# Side-chain choices in a minibinder against a Halomonas MORN repeat-containing protein

Target sequence, possibly one domain of the protein: MRHIALALLFAAPTWSMAGIAPSLLEELGPPPLDADGCALSEEDVHKERNEAGELVECGQYLNGAREGYWVLRADTDSRWQGWFRKGKEQGTWLVTSPSEQLLGVARYDNNGQRHGVSYELEPDGRLIRHYVHAHGSTLSSCGMWVGQC

Starting minibinder, 92 residues: MTFEEVKKEFIEETGVSDPEVIEFLEKLWEAYGPENEEDEEEFLEGMIEVALSVPPGTKINLLKLMLLDKKFTLAKSSESESKLIELSKSVR

This is the structural model for those sequences.
């Protein structure tokens, strides 16, 4: 009988349904989101729109600096989402296409510097480039076009 | 635990048996260098988690990079990190 498997499927991440790996979504850890993909909040959430009415960016400020969950460049082919603390990027940031395909992963340390593995993809998932950073320093840089590595 | 035991469980839990992926997994195992049963479980659980999180048709080199990326979050020493950095250069 397969009753145990049904419980696991219901509780599991949504990895089978989205173009974004569930482990990356867990790392991003978005709060509840509204229809624009902005943090759902009754507080002052900044939203900027272009002349066509399309979302450009959204998020909160604390003491004049970006704070909390942010969406950037939402009106472009490369939408960024992730967390700010005191105006600096924190943790894992995802870059997505308008159709929500993964285009990149960026990682930041507690000081907003690149740290860990980061990479860029074509919309079909083909790896373009990847890097390893340590607290802002680039330890490796590999790209299919330049033969680096 | 031996890598053959790690390999068997990885394939059994994920269904991923591509020789290129398995060869890379072995290199990750060697670079990780588990010192105890807890380390072994952390490695295996992390690799299974990543492999289960990717959609069907995910490119092999992206999967390899995601597996390596998971090990950076689990690295136990600067020596292990250095081995993982060197291994990252083989991902194309």
């Amino acid at each position: 009988m397969r009753h145990i498997a049904l419980a696991l499927l219901f509780a599991a991440p949504t990895w089978s349904m989205a173009g974004i790996a569930p482990s990356l979504l867990e790392e991003l850890g978005p709060p509840p989101l509204d229809a624009d993909g902005c943090a759902l909040s009754e507080e002052d959430v900044h939203k900027e729109r272009n002349e066509a009415g399309e979302l450009v960016e959204c998020g909160q400020y604390l003491n004049g600096a970006r704070e909390g969950y942010w969406v950037l460049r939402a009106d472009t082919d490369s939408r960024w989402q992730g967390w700010f603390r005191k105006g600096k990027e924190q943790g894992t940031w995802l870059v997505t296409s308008p159709s929500e395909q993964l285009l990149g992963v960026a990682r930041y340390d507690n000081n907003g510097q690149r740290h860990g593995v980061s990479y860029e993809l074509e919309p079909d998932g083909r790896l373009i480039r990847h890097y390893v950073h340590a607290h802002g320093s680039t330890l490796s840089s590999c790209g299919m076009w330049v033969g680096q590595c | 635990m031996t890598f053959e035991e790690v390999k068997k469980e990885f394939i059994e839990e994920t269904g991923v048996s591509d020789p290129e992926v398995i060869e890379f997994l072995e290199k990750l195992w060697e670079a990780y260098g588990p010192e105890n049963e807890e380390d072994e479980e952390e490695f295996l659980e992390g690799m299974i988690e990543v492999a289960l999180s990717v959609p069907p048709g995910t490119k092999i080199n992206l999967l390899k990079l995601m597996l390596l990326d998971k090990k950076f979050t689990l690295a136990k020493s600067s020596e292990s990190e250095s081995k993982l950095i060197e291994l990252s250069k083989s991902v194309r």

The site centers on target strands that present Val117, Tyr119, Leu121, His130, Val132 and Leu139, with Leu127 in an adjoining loop. This largely nonpolar surface is accompanied by the basic Arg107 and Arg126, and by a helix bearing Ser23, Glu26 and Glu27. The starting binder meets the strands with its helices 4 and 5, and the target helix with its helix 3. All structures and binding effects described here are computed predictions, not measurements.

1. N61Y with L68Y is disfavored by the calculation relative to the start. Binder Asn61 and Leu68, both in helix 4, only graze target Leu127 and Val117, respectively. Two large rings may be hard to accommodate there, but the variant cannot be placed reliably, so its contacts offer no explanation. The starting design is retained.

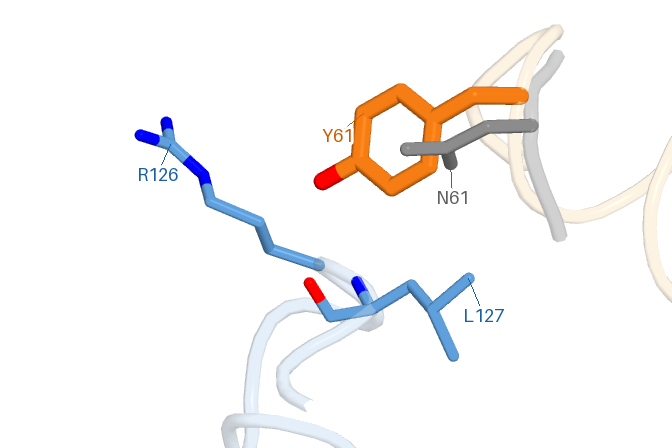
N61Y near target Arg126 and Leu127, with the variant laid onto the earlier pose (old side chain gray, new one orange, target residues blue). These views use one predicted model apiece and draw its polar contacts as dashes; the text counts only contacts that most of the models share.

2. With K59D and I85V, the modelled interface improves greatly. In a binder loop, Lys59 brushes target Asp124, Gly125 and Arg126, whereas Asp59 brushes Arg126 and Leu127. An acid plausibly suits the nearby arginine better. In helix 5, the smaller Val85 keeps target Leu139 but gives up Val132. This pair cannot show which mutation is responsible, and both are carried forward.

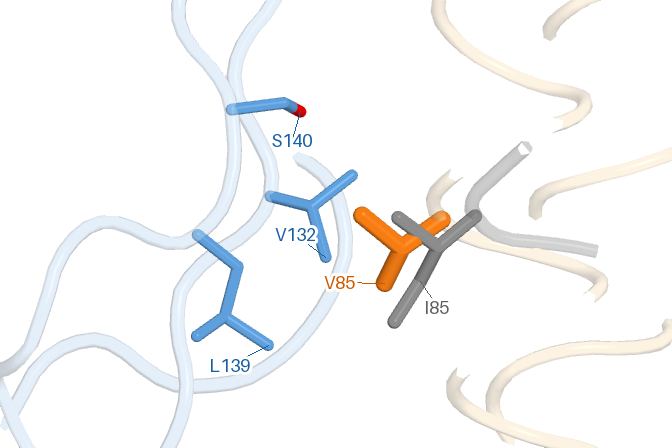
I85V beside target Val132, Leu139 and Ser140.

3. L65N makes the modelled interface deteriorate sharply and is dropped. Leu65, in binder helix 4, nestles among target Val117, Tyr119, Leu127 and His130. With asparagine, no dependable binding arrangement emerges. Burying an amide here would probably cost its hydrogen bonds to water without replacing them.

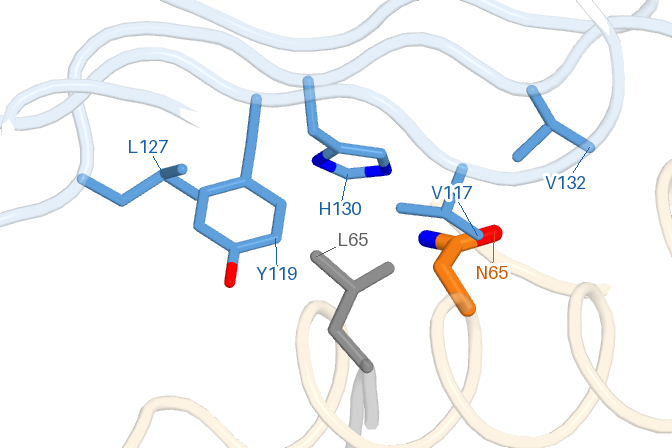
L65N among target Val117, Tyr119, Leu127, His130 and Val132.

4. L65S is also strongly disfavored by the calculation, and the binder's placement is again uncertain. Serine is polar and too short to fill the space leucine occupies. Both substitutions suggest that this patch needs a substantial nonpolar side chain, and the binder keeps Leu65.

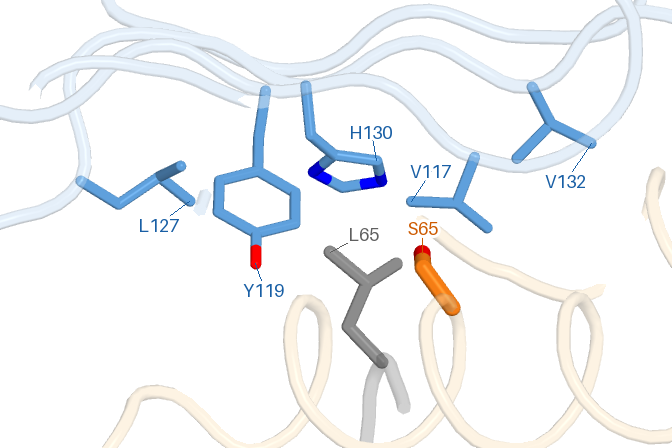
L65S among target Val117, Tyr119, Leu127, His130 and Val132.

5. P55D with V85I leaves the modelled interface essentially unchanged in quality. Binder loop position 55 has no persistent target contact as either residue. Ile85 regains target Val132, while the binder shifts and its Asp69 approaches the similarly charged target Glu27. The mutations may each matter little, or they may offset one another. Neither is kept.

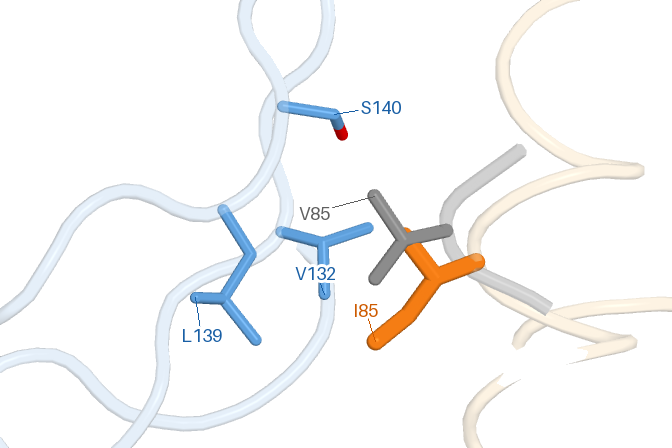
V85I beside target Val132, Leu139 and Ser140.

6. V50I with F72L is favored by the calculation and becomes the best design so far. In helix 3, Ile50 just reaches target Ser23, where valine has no lasting contact. In helix 4, Phe72 lies against target Gly116, Val117 and Val132, while Leu72 retains only Val132. Elsewhere, binder Lys89 gains target Cys142, and binder Asp69 nears target Glu27. The benefit may come from how the helices settle, since position 72 itself loses contact.

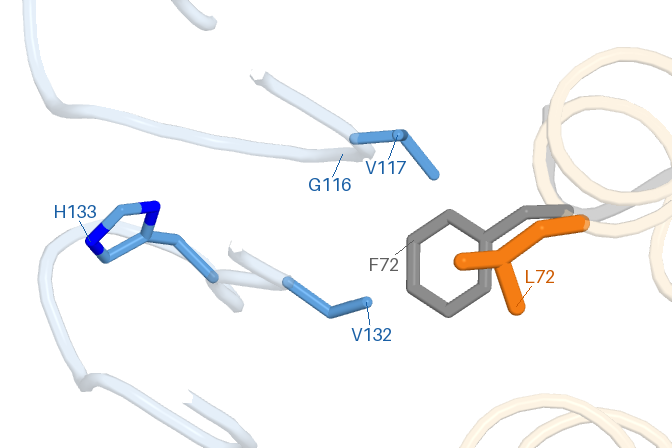
F72L near target Gly116, Val117, Val132 and His133.

7. Under D59K alone, the modelled interface deteriorates greatly. In the best design so far, Asp59 rests against target Arg126 and hydrogen-bonds to the Leu127 backbone. Lysine meets target Gly125 instead, and binder Asn61, Lys89 and Val91 all lose packing contacts. A lysine side chain cannot accept a hydrogen bond and may be repelled by the arginine. This reversal suggests that K59D supplies much of the gain in variant 2, and Asp59 stays.

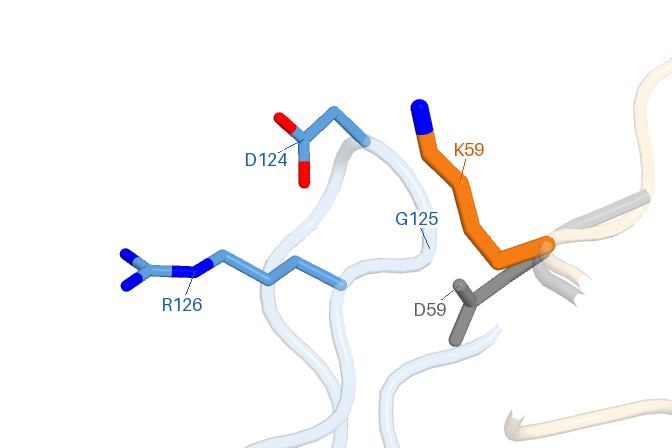
D59K near target Asp124, Gly125 and Arg126, with the old binder laid onto the new pose.

8. The calculation strongly disfavors V91A, which is discarded. Val91, in the binder's tail, holds target His130 through both packing and a backbone hydrogen bond. Ala91 does neither and merely skims target Leu127. Binder Ser88 and Arg92 pick up His130, but packing on target Val132, Ser140 and Met144 is lost elsewhere. Valine's bulk probably helps position the tail's backbone.

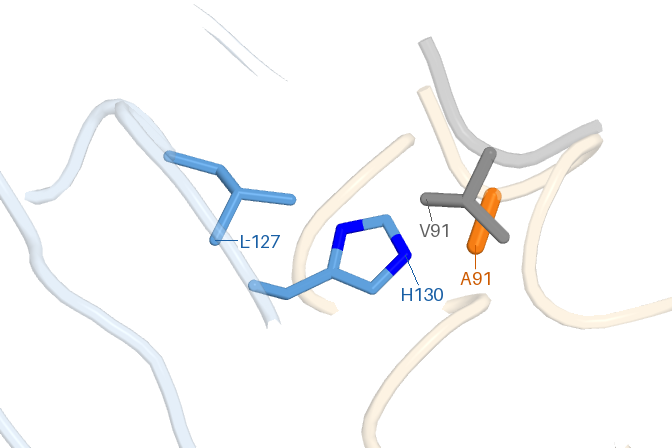
V91A beside target Leu127 and His130.

9. When L62E and V91L are combined, the modelled interface deteriorates, so neither is adopted. Glu62, in helix 4, preserves leucine's packing against target Tyr119 and Leu121 and adds a hydrogen bond to Tyr119. Leu91 keeps both interactions with target His130. However, the binder shifts, and its Asp59 loses the bond to target Leu127. A charge on a nonpolar patch may cost more than a new hydrogen bond repays, although L62E is not tested alone.

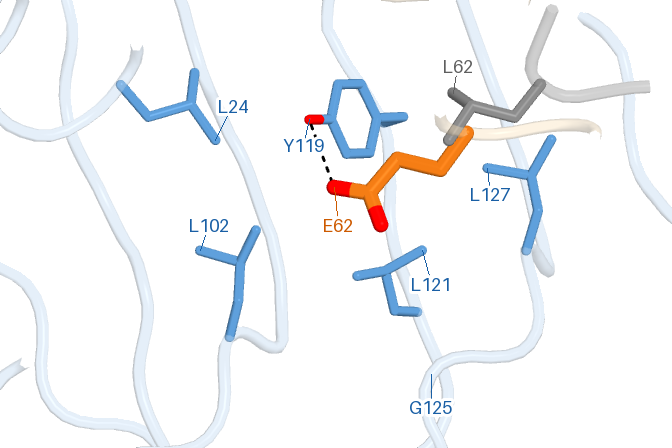
L62E with target Leu24, Leu102, Tyr119, Leu121, Gly125 and Leu127.

10. K71V improves the modelled interface and is carried forward. Neither lysine nor valine at this helix 4 position touches the target consistently, and binder Leu72 loosens its contact with target Val132. The contacts do not explain the gain, which could be an indirect effect within the binder.

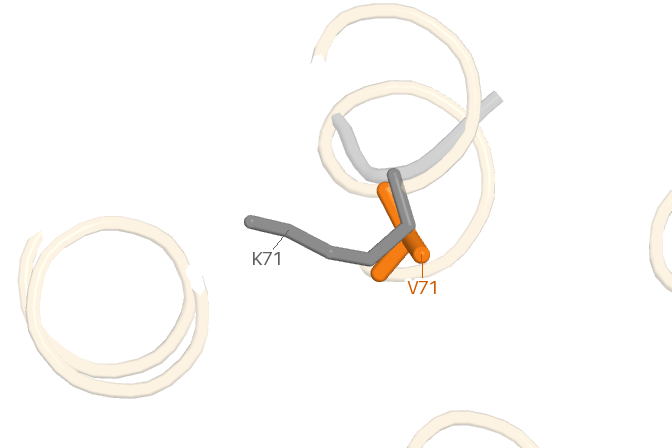
K71V, with no target residue close enough to be drawn.

11. S88N together with V91L is heavily disfavored by the calculation. Ser88, in helix 5, sits at the edge of contact with target His130, Val132 and Ser140. Asn88 hydrogen-bonds to His130 and Ser140 and leans on Val132. Yet binder position 91 loses its backbone bond to His130, Ser53 loses target Ser23, and Lys89 leaves target Ser140 and Cys142. Since Leu91 keeps its backbone bond in variant 9, Asn88 may be competing for the histidine. Both mutations are set aside.

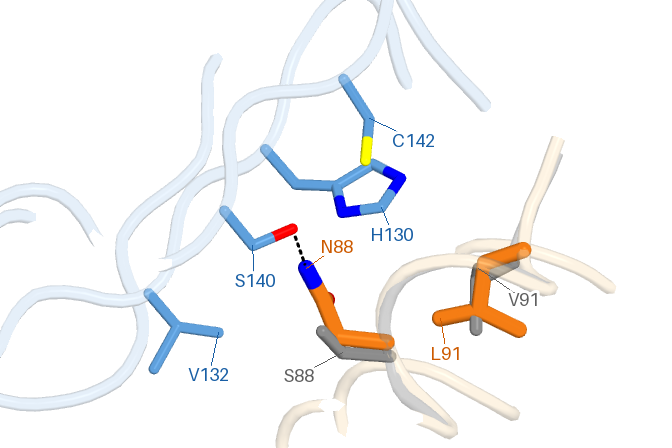
S88N and V91L near target His130, Val132, Ser140 and Cys142, with the old binder laid onto the new pose.

12. With S53K and L72F, the modelled interface deteriorates. In helix 3, position 53 trades its hydrogen bond to target Ser23 for packing against Glu27. Phe72 presses on target Gly116 and Val132, where leucine has only light contacts. The binder shifts, relieving its close approaches between acidic groups and the target's, but pulling Asp59 off target Arg126. The lost interactions may outweigh that relief, and the best design so far stands.

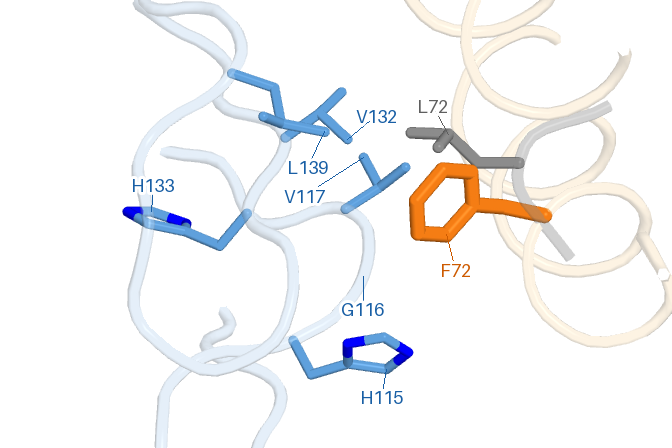
L72F with target His115, Gly116, Val117, Val132, His133 and Leu139.

13. L62I plus R92K is disfavored by the calculation and is not retained. Ile62 keeps target Tyr119 and Leu121 and adds Leu127. At the binder's end, Arg92 lies against target Met144, whereas Lys92 hydrogen-bonds to the target Cys149 backbone. Binder Asp59 again loses its packing on target Arg126. That loss may contribute, but the effects of these two conservative mutations cannot be separated.

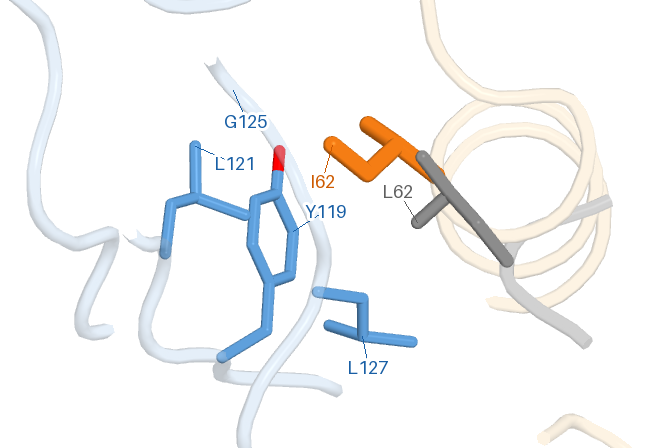
L62I among target Tyr119, Leu121, Gly125 and Leu127.

14. D69N and L72R cause the modelled interface to deteriorate severely. Asp69, in helix 4, forms a salt bridge with target Arg107 and contacts Val117, while Leu72 grazes target Val117 and Val132. The variant has no trustworthy placement. Neutralizing the acid and adding a positive charge beside nonpolar residues could both be costly, and neither change is kept.

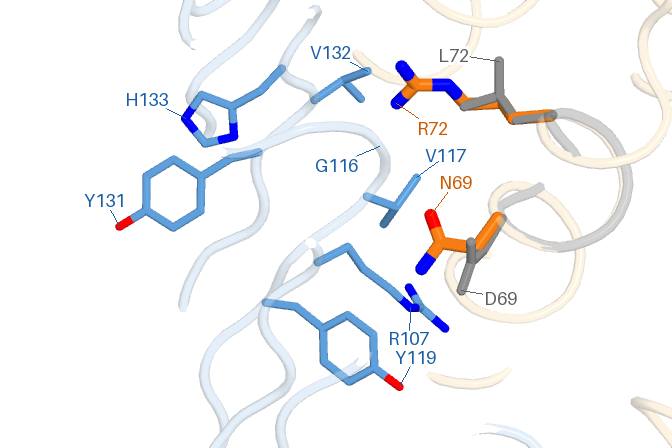
D69N and L72R, with the variant laid onto the earlier pose, near target Arg107, Gly116, Val117, Tyr119, Tyr131, Val132 and His133.

15. N61I with V85F is strongly disfavored by the calculation. Binder position 61 moves from target Met144 to Leu127, and Phe85 spreads beyond target Leu139 to His115, Val132 and Ala134. The binder shifts, and its Ser53, Asp59 and Leu65 lose target Ser23, Arg126 and Tyr119, respectively. The large ring may lever the binder out of position, though N61I could share responsibility. Both are discarded.

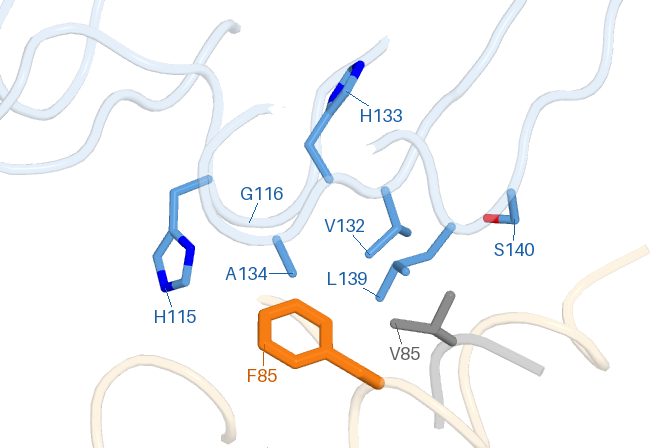
V85F with target His115, Gly116, Val132, His133, Ala134, Leu139 and Ser140.

The best design overall is variant 10, carrying V50I, K59D, K71V, F72L and I85V. Its interface is predicted with confidence and is strongly favored over that of the start.

Final sequence: MTFEEVKKEFIEETGVSDPEVIEFLEKLWEAYGPENEEDEEEFLEGMIEIALSVPPGTDINLLKLMLLDKVLTLAKSSESESKLVELSKSVR

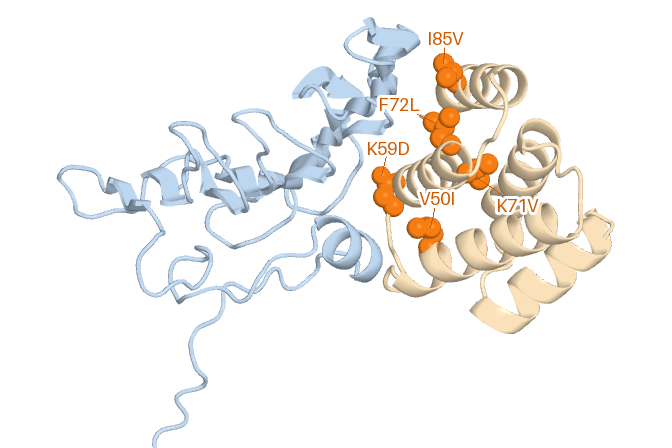
The whole final complex, with the target pale blue, the binder pale orange and side chains that differ from the start as orange spheres.

Against this target, the predictions favor a binder with a nonpolar center and specific polar contacts around it. Single mutations give the clearest support to three binder residues: Leu65 on the patch around target Tyr119, Asp59 beside target Arg126 and the Leu127 backbone, and Val91 against target His130. Paired mutations more tentatively support leucine at 62, an acid at 69 for target Arg107, serine at 53 for target Ser23, and modest aliphatic side chains at 72 and 85. Binder Val71 is favored without a direct contact.

The predictions argue against small polar residues at binder position 65, lysine at 59 and alanine at 91. With less certainty, they also discourage charge at 62 or 72, asparagine at 88 and an aromatic ring at 85. An added hydrogen bond or broader packing tends to be disfavored when it comes at the expense of the contacts made by Asp59, Leu65 or Val91.